# Reading a minibinder's interface with Phytophthora dynein light chain

The target was a dynein light chain from Phytophthora, a small subunit of the dynein motor complex. Its binding site ran along an exposed strand edge, with a helix on one side and an aromatic surface and loop on the other.

Target sequence: EQEYRKISSRPHLKHNDMTAEVCTETIEIITMACDKHVPVKNYEAAAQLIKQSMDKKFGSSWHCFIGEGYGFDISYQQRHMLYLYVGEIGVLVYKC

Starting minibinder sequence: SRERERERIRERLLEQARRLYSPGGPPLEPDSAEIEVEEDAQGKFTARLRAEFEGRELYYSGVF

Co-folded model of the target and the binder:
């Protein structure tokens, strides 16, 4: 039952402009928030939890977009950025 | 003014969202968009966005 829910949510990194340590912790935050909120389709709560968790762990001014589908344009992003997919949901986290 | 800053934040956030769904082309207009901008206890603006682009939902949370 619990294993069933975990299998479908492994992230697929698309772009990473973070150090290895920050990237690992950011993936953990994203995974936790998505595991909690994506099954109930509360993506707004997922985005808020990711942003708040990043602020708490790494200092303020983080941004999080979550959306369905493919092809988020990340070519205009600057430093401290991670873009990945959890299933069909794209998650973009960055700091200016 | 603070009200003018809120409007600039809404405009900037909407523009960022339009470009996420239109790489290299003209910005895509959302079918719907709701943007809330609030001021926290430290005087920072926090923003949330809920929008739909061609049947695809987009959400944002951040601070300016």
């Amino acid at each position: 039952e619990q294993e069933y829910r975990k299998i479908s949510s492994r992230p697929h990194l698309k772009h990473n402009d973070m150090t290895a340590e920050v990237c690992t912790e950011t993936i953990e935050i994203i995974t936790m928030a998505c595991d909690k909120h994506v099954p109930v389709k509360n993506y707004e709560a997922a985005a808020q939890l990711i942003k708040q968790s990043m602020d708490k762990k790494f200092g303020s001014s983080w941004h999080c977009f979550i959306g369905e589908g493919y092809g988020f344009d990340i070519s205009y992003q600057q430093r401290h950025m991670l873009y990945l997919y959890v299933g069909e949901i794209g998650v973009l986290v960055y700091k200016c | 003014s603070r009200e003018r800053e809120r409007e600039r934040i809404r405009e900037r956030l909407l523009e960022q969202a339009r470009r996420l769904y239109s790489p290299g082309g003209p910005p895509l207009e959302p079918d719907s968009a709701e943007i809330e901008v609030e001021e926290d206890a430290q005087g920072k603006f926090t923003a949330r966005l809920r929008a739909e682009f061609e049947g695809r939902e987009l959400y944002y949370s951040g601070v300016f």

The 64-residue binder began with its third strand paired to the backbone of target C64 and I66, and its helix resting on target F65. Below, residues belong to the binder unless marked as the target's. All structures and outcomes were computed, not measured at the bench.

## Trial 1: P23D+L58P

Loop residue P23 grazed target G71 and D73, while L58, in the third strand, lay against target F65. Predicted binding was far weaker than for the starting design. No reliable pose emerged. Proline lacks a backbone NH and may have distorted the strand, although P23D could also have contributed.

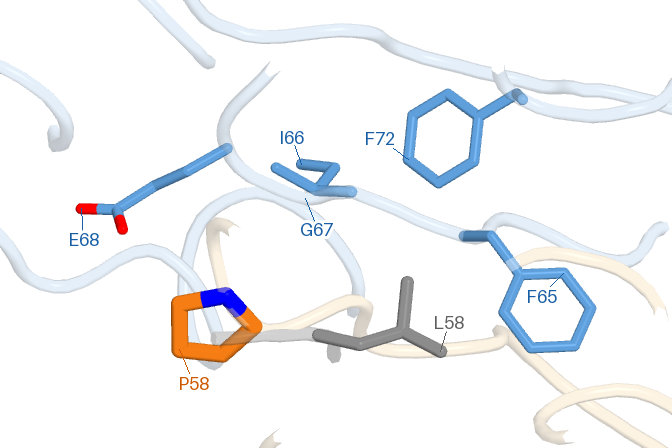
L58P laid onto the earlier design's pose, with the old side chain gray, the new one orange, and target F65, I66, G67, E68 and F72 blue. These views use one predicted model apiece and draw its polar contacts as dashes; the text counts only contacts that most of the models share.

## Trial 2: Y60I

Y60, in the third strand, hydrogen-bonded to target H63 and packed against target H63 and F65. This single replacement was far inferior by the score, and the binder could not be placed with confidence. Isoleucine offers neither a flat ring nor a hydroxyl, so it probably could not serve both partners.

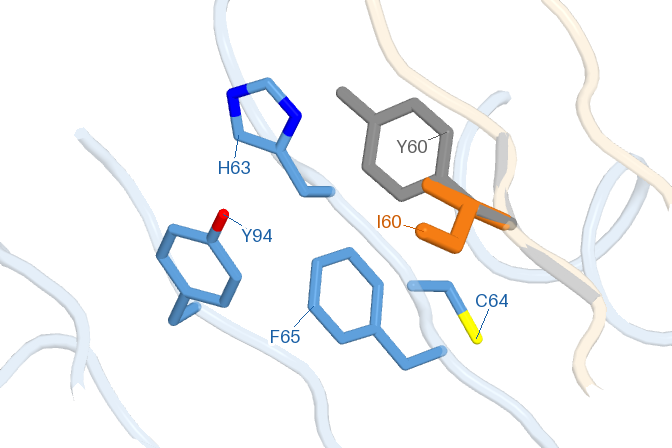
Y60I beside target H63, C64, F65 and Y94.

## Trial 3: Y21N+E57R

Helix residue Y21 and third-strand residue E57 made only glancing contact around target G67 and E68. The pair outperformed the start in silico and became the best design so far.

R57 formed a salt bridge and backbone hydrogen bonds with target E68, and R56 settled against target Y70. N21 had no lasting contact. Exchanging a negative charge for a positive one beside a glutamate plausibly helped, but neither replacement was tested alone.

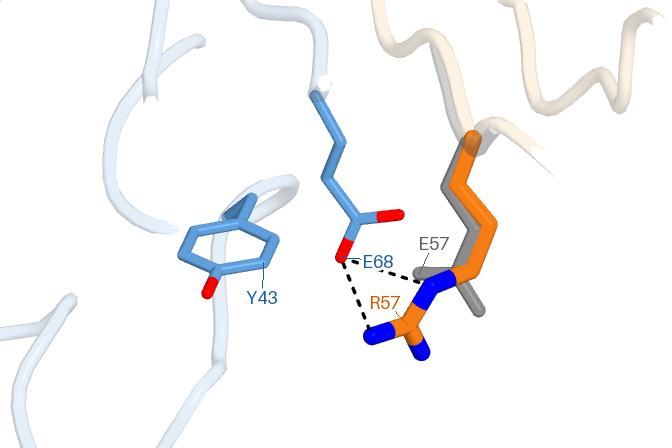
E57R with target Y43 and E68.

## Trial 4: R57Q+S61R

R57 held the salt bridge to target E68. Further along the strand, S61 paired with target C64 and faced target helix residues A47, Q48 and K51. The replacements were predicted to weaken binding.

Q57 kept the backbone pairing without the salt bridge, and R61 added a hydrogen bond to target Q48. Elsewhere, L20, R50 and L58 lost contacts, suggesting that the binder had shifted.

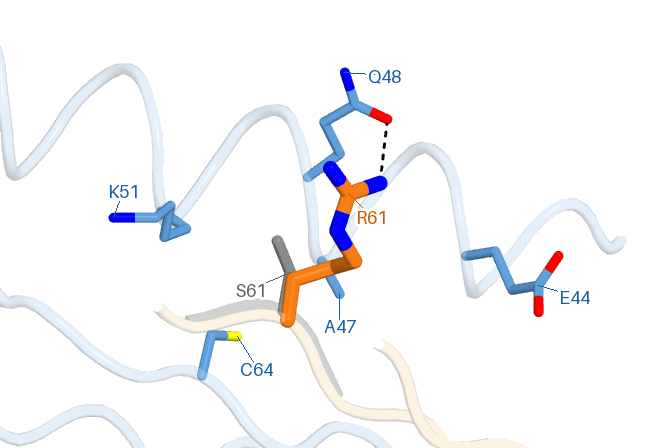
S61R among target E44, A47, Q48, K51 and C64.

## Trial 5: G24Y+Y60I

Loop residue G24 brushed target D73, and Y60 sat on target H63 and F65. The variant heavily underperformed the best design so far in silico, with no dependable pose. Y60I had done the same alone, so this said little about G24Y.

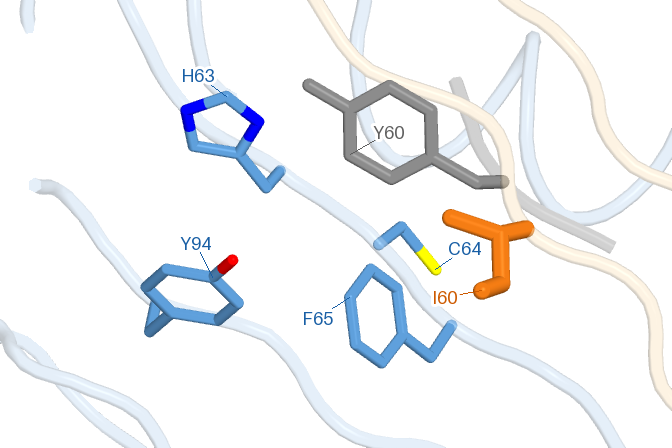
Y60I near target H63, C64, F65 and Y94.

## Trial 6: L20H+R50Y

Helix residue L20 nestled against target F65, F72 and L92 and made a backbone hydrogen bond with target D73. R50, in the second strand, formed a salt bridge with target E44. Predicted binding was weaker with these replacements.

H20 touched more of the target loop but left target L92, while Y50 found no steady partner. Either a polar ring in a hydrophobic patch or the missing salt bridge could have been responsible.

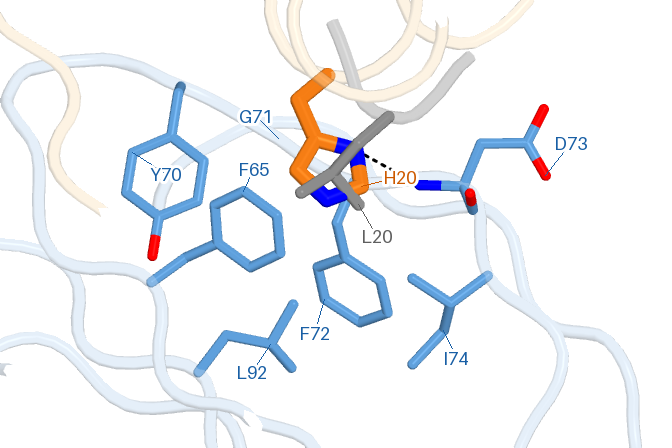
L20H with target F65, Y70, F72, D73 and L92.

## Trial 7: L20Y

Here only L20 changed, at its seat on target F65, F72 and L92. The result was far inferior by the score. Tyrosine still reached the phenylalanines but lost target L92 and the backbone bond to target D73, and R56, L58 and V63 also lost contacts. Its longer, rigid side chain probably fitted poorly where the branched leucine had sat.

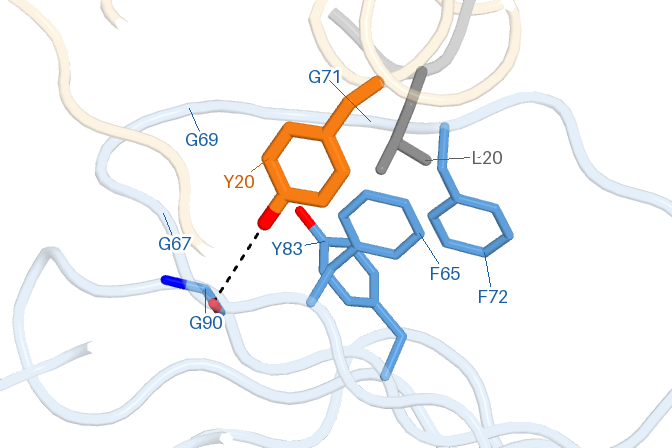
L20Y near target F65, G71, F72 and Y83.

## Trial 8: R56M+Y59M

In the third strand, R56 leaned on target E68 and Y70, while Y59 touched target Y43 and E44 and paired with target I66. The replacements were predicted to weaken binding greatly. No trustworthy pose remained, so contacts could not show which methionine mattered.

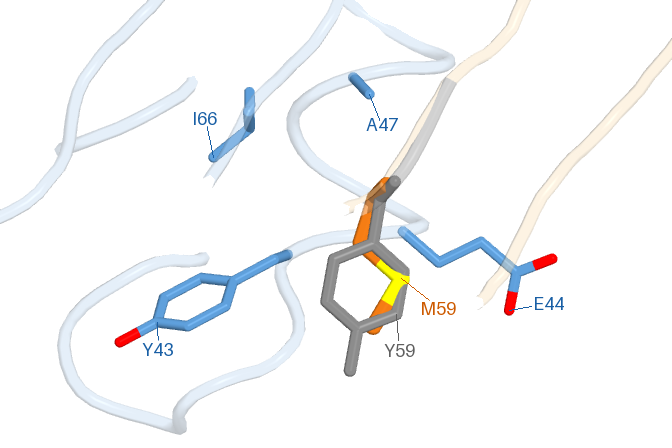
Y59M beside target Y43, E44, A47 and I66.

## Trial 9: Q16H+L20A

On the helix, Q16 hydrogen-bonded to target Y94 and L20 covered target F65, F72 and L92. This variant underperformed by a wide margin in silico.

H16 contacted target F65 and Y76, while A20 kept only target F72 of its packing partners. L13 also came off target F65. Alanine was probably too small for the patch, though the histidine's effect could not be separated.

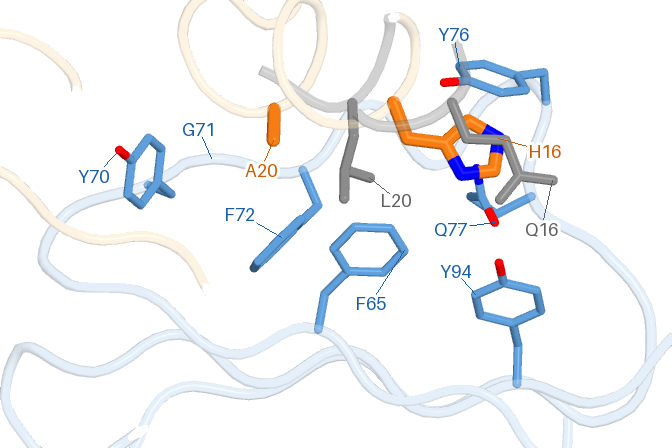
L20A+Q16H with target F65, F72, Y76, Q77 and Y94.

## Trial 10: L20W+R57K

L20 occupied the patch around target F65 and F72, and R57 engaged target E68. The combination was inferior by the score.

W20 spread across more of the target, including its Y70 and I74, but L58 lost target F72. K57 kept the backbone bonds without the salt bridge, and E36 came close to the like-charged target E44. The extra packing apparently did not repay those costs.

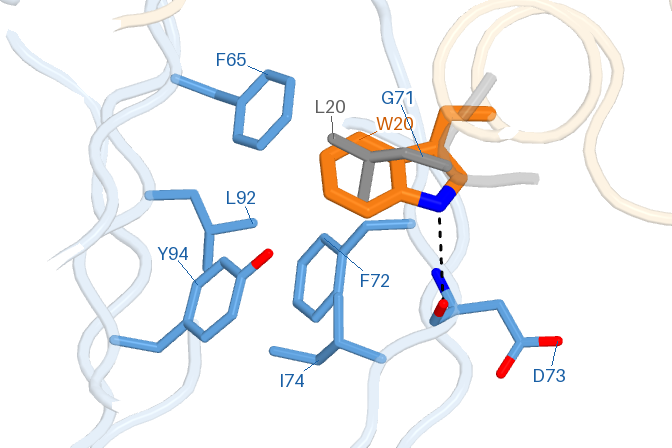
L20W among target F65, F72, I74 and L92.

## Trial 11: V63T

V63, at the end of the third strand, touched target K51 and S61 and made a backbone hydrogen bond to target H63. The replacement was predicted to strengthen binding and was carried forward.

T63 hydrogen-bonded to target K51 and extended the backbone pairing to target W62. Threonine has valine's strand-friendly branched shape with a hydroxyl in place of a methyl, which likely suited this polar end of the site.

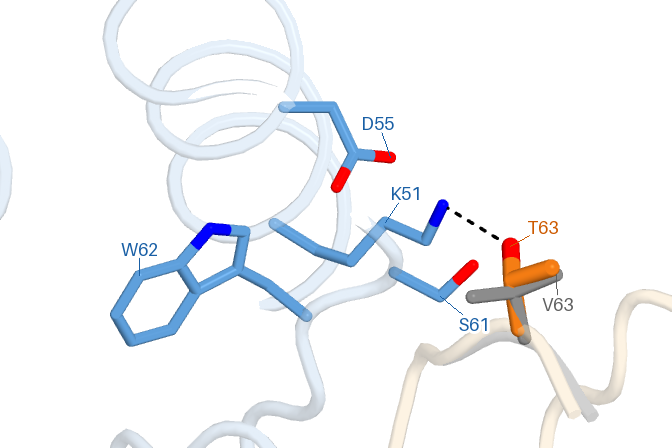
V63T with target K51, D55, S61 and W62.

## Trial 12: R57E+Y59F

R57 contacted target Y43 and E68, and Y59 lay against target Y43 and E44. Predicted binding was about unchanged, and the best design so far stayed in place.

F59 preserved the tyrosine's contacts, suggesting that the hydroxyl was dispensable. E57 only skimmed the target. Either the arginine's interactions mattered less here than trial 3 had suggested, or phenylalanine offset their loss.

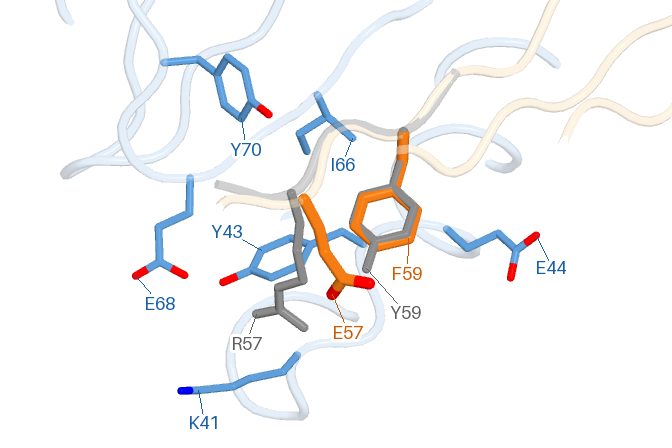
Y59F+R57E near target Y43, E44, I66 and E68.

## Trial 13: N21R+Y59T

N21 lightly touched target F72, while Y59 rested on target Y43 and E44 and paired with target I66. The variant was superior by the score, and both replacements were kept.

R21 packed against target F72 and hydrogen-bonded to the backbone of target E68. T59 retained the tyrosine's partners, though R48 and R50 lost salt bridges to target E44. Arginine's reach, threonine's preference for strands, or both may have outweighed that loss.

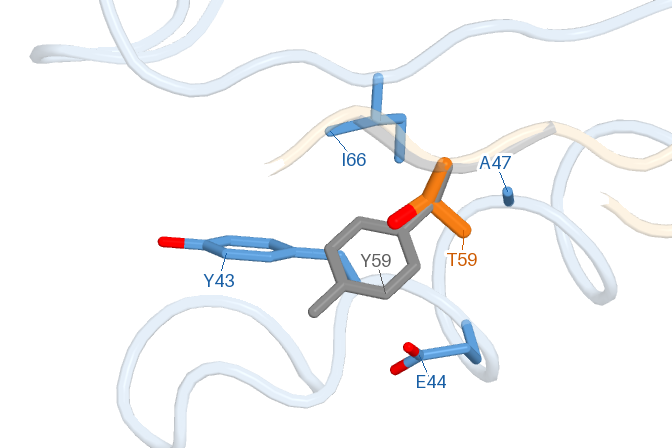
Y59T beside target Y43, E44, A47 and I66.

## Trial 14: T59Y+G62S

T59 faced target Y43 and E44, and G62, in the same strand, made faint contact with target K51, W62 and H63. Predicted binding was much weaker, with no reliable pose. Because earlier designs had tolerated Y59, G62S was the likelier cause, perhaps because a side chain there crowded its surroundings.

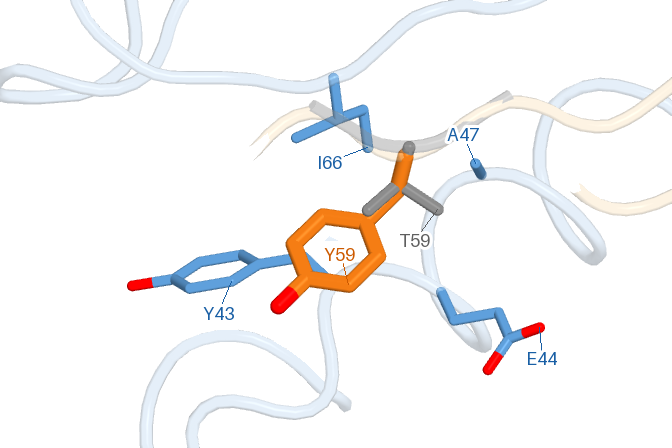
T59Y with target Y43, E44, A47 and I66.

## Trial 15: K44A+L58Y

K44, in the second strand, hydrogen-bonded to target S61, and L58 sat against target F65 and F72. The pair strongly underperformed in silico.

A44 had no stable contact. Y58 left the phenylalanines for target G67, E68 and Y70, while L13 lost target F65 and L20 lost target F72. The larger ring may have disrupted the hydrophobic cluster, with the lost lysine bond possibly adding to the cost.

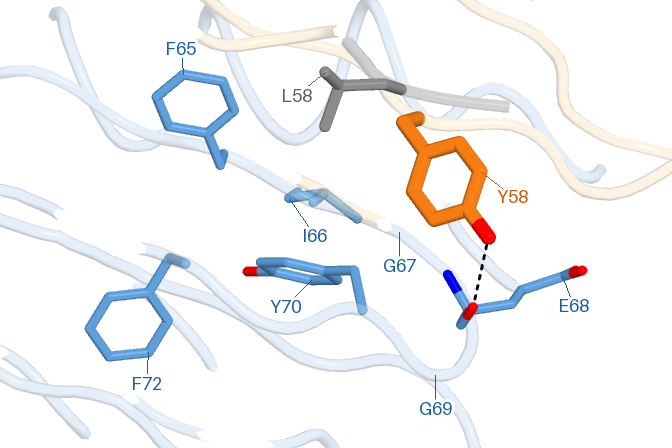
L58Y among target F65, G67, E68, Y70 and F72.

## Trial 16: P23K

P23, in the loop after the helix, now rested on target D73. The replacement was about level by the score and was not kept. K23 hardly reached that aspartate, but S22 gained a hydrogen bond to it, possibly an even trade. A nearby opposite charge did not guarantee a salt bridge.

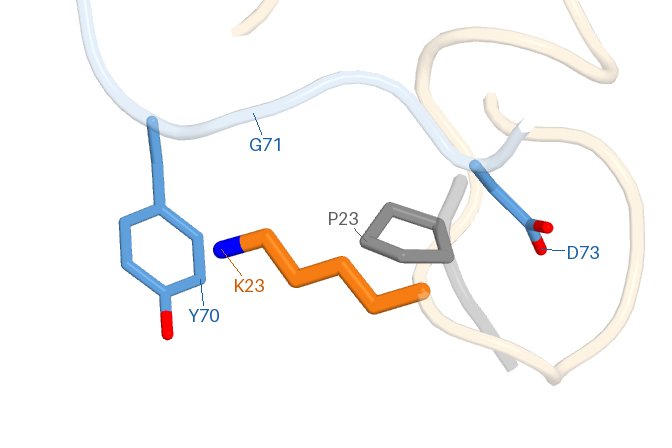
P23K near target Y70, G71 and D73.

## Trial 17: S61L+G62D

S61 paired with target C64 beside target A47, Q48 and K51, while G62 grazed target K51, W62 and H63. The replacements were predicted to weaken binding sharply, and the pose became uncertain. As in trial 14, losing the glycine was a plausible cause, although leucine could also have crowded the target helix.

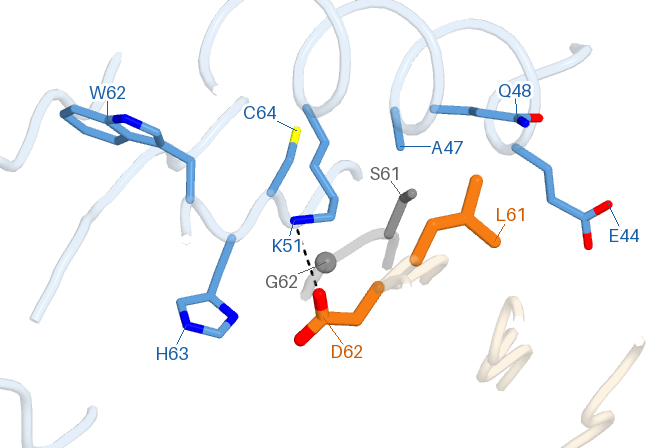
S61L+G62D with target A47, Q48, K51, W62, H63 and C64.

## The best design overall

The design from trial 13 ranked highest and was far superior to the start by the score. It differed from the start by Y21R+E57R+Y59T+V63T, and its interface was predicted with confidence.

Final sequence: SRERERERIRERLLEQARRLRSPGGPPLEPDSAEIEVEEDAQGKFTARLRAEFEGRRLTYSGTF

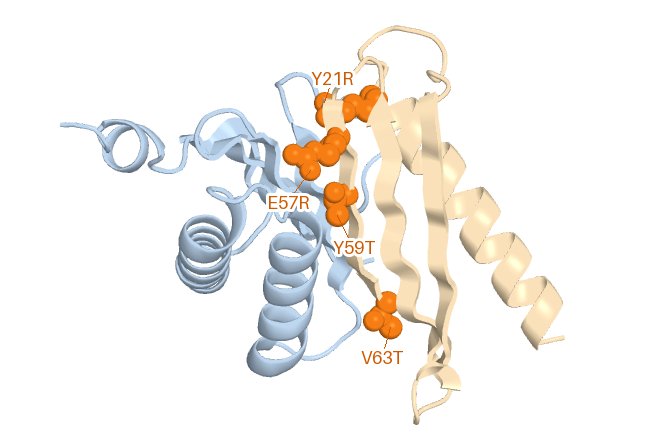
The final complex, with the target pale blue, the binder pale orange and side chains that differ from the start as orange spheres.

## What this target wants from a binder

The predictions favored a strand paired along the target's edge, with binder positions 57, 59, 61 and 63 meeting target E68, I66, C64 and W62. Small polar side chains suited the last three, and the clearest evidence was for threonine at 63, within reach of target K51.

Beside that pairing, they favored leucines at 20 and 58 against target F65 and F72, and tyrosine at 60 over target H63 and F65. Arginines at 21 and 57 engaged the region around target E68, but neither was tested alone, and the charge at 57 did not appear essential.

The predictions argued against rings or alanine at 20, proline or tyrosine at 58, isoleucine at 60, bulky residues at 61, methionines at 56 and 59 together, and replacing G62. Only L20Y and Y60I were isolated, so the other cautions rest on paired replacements.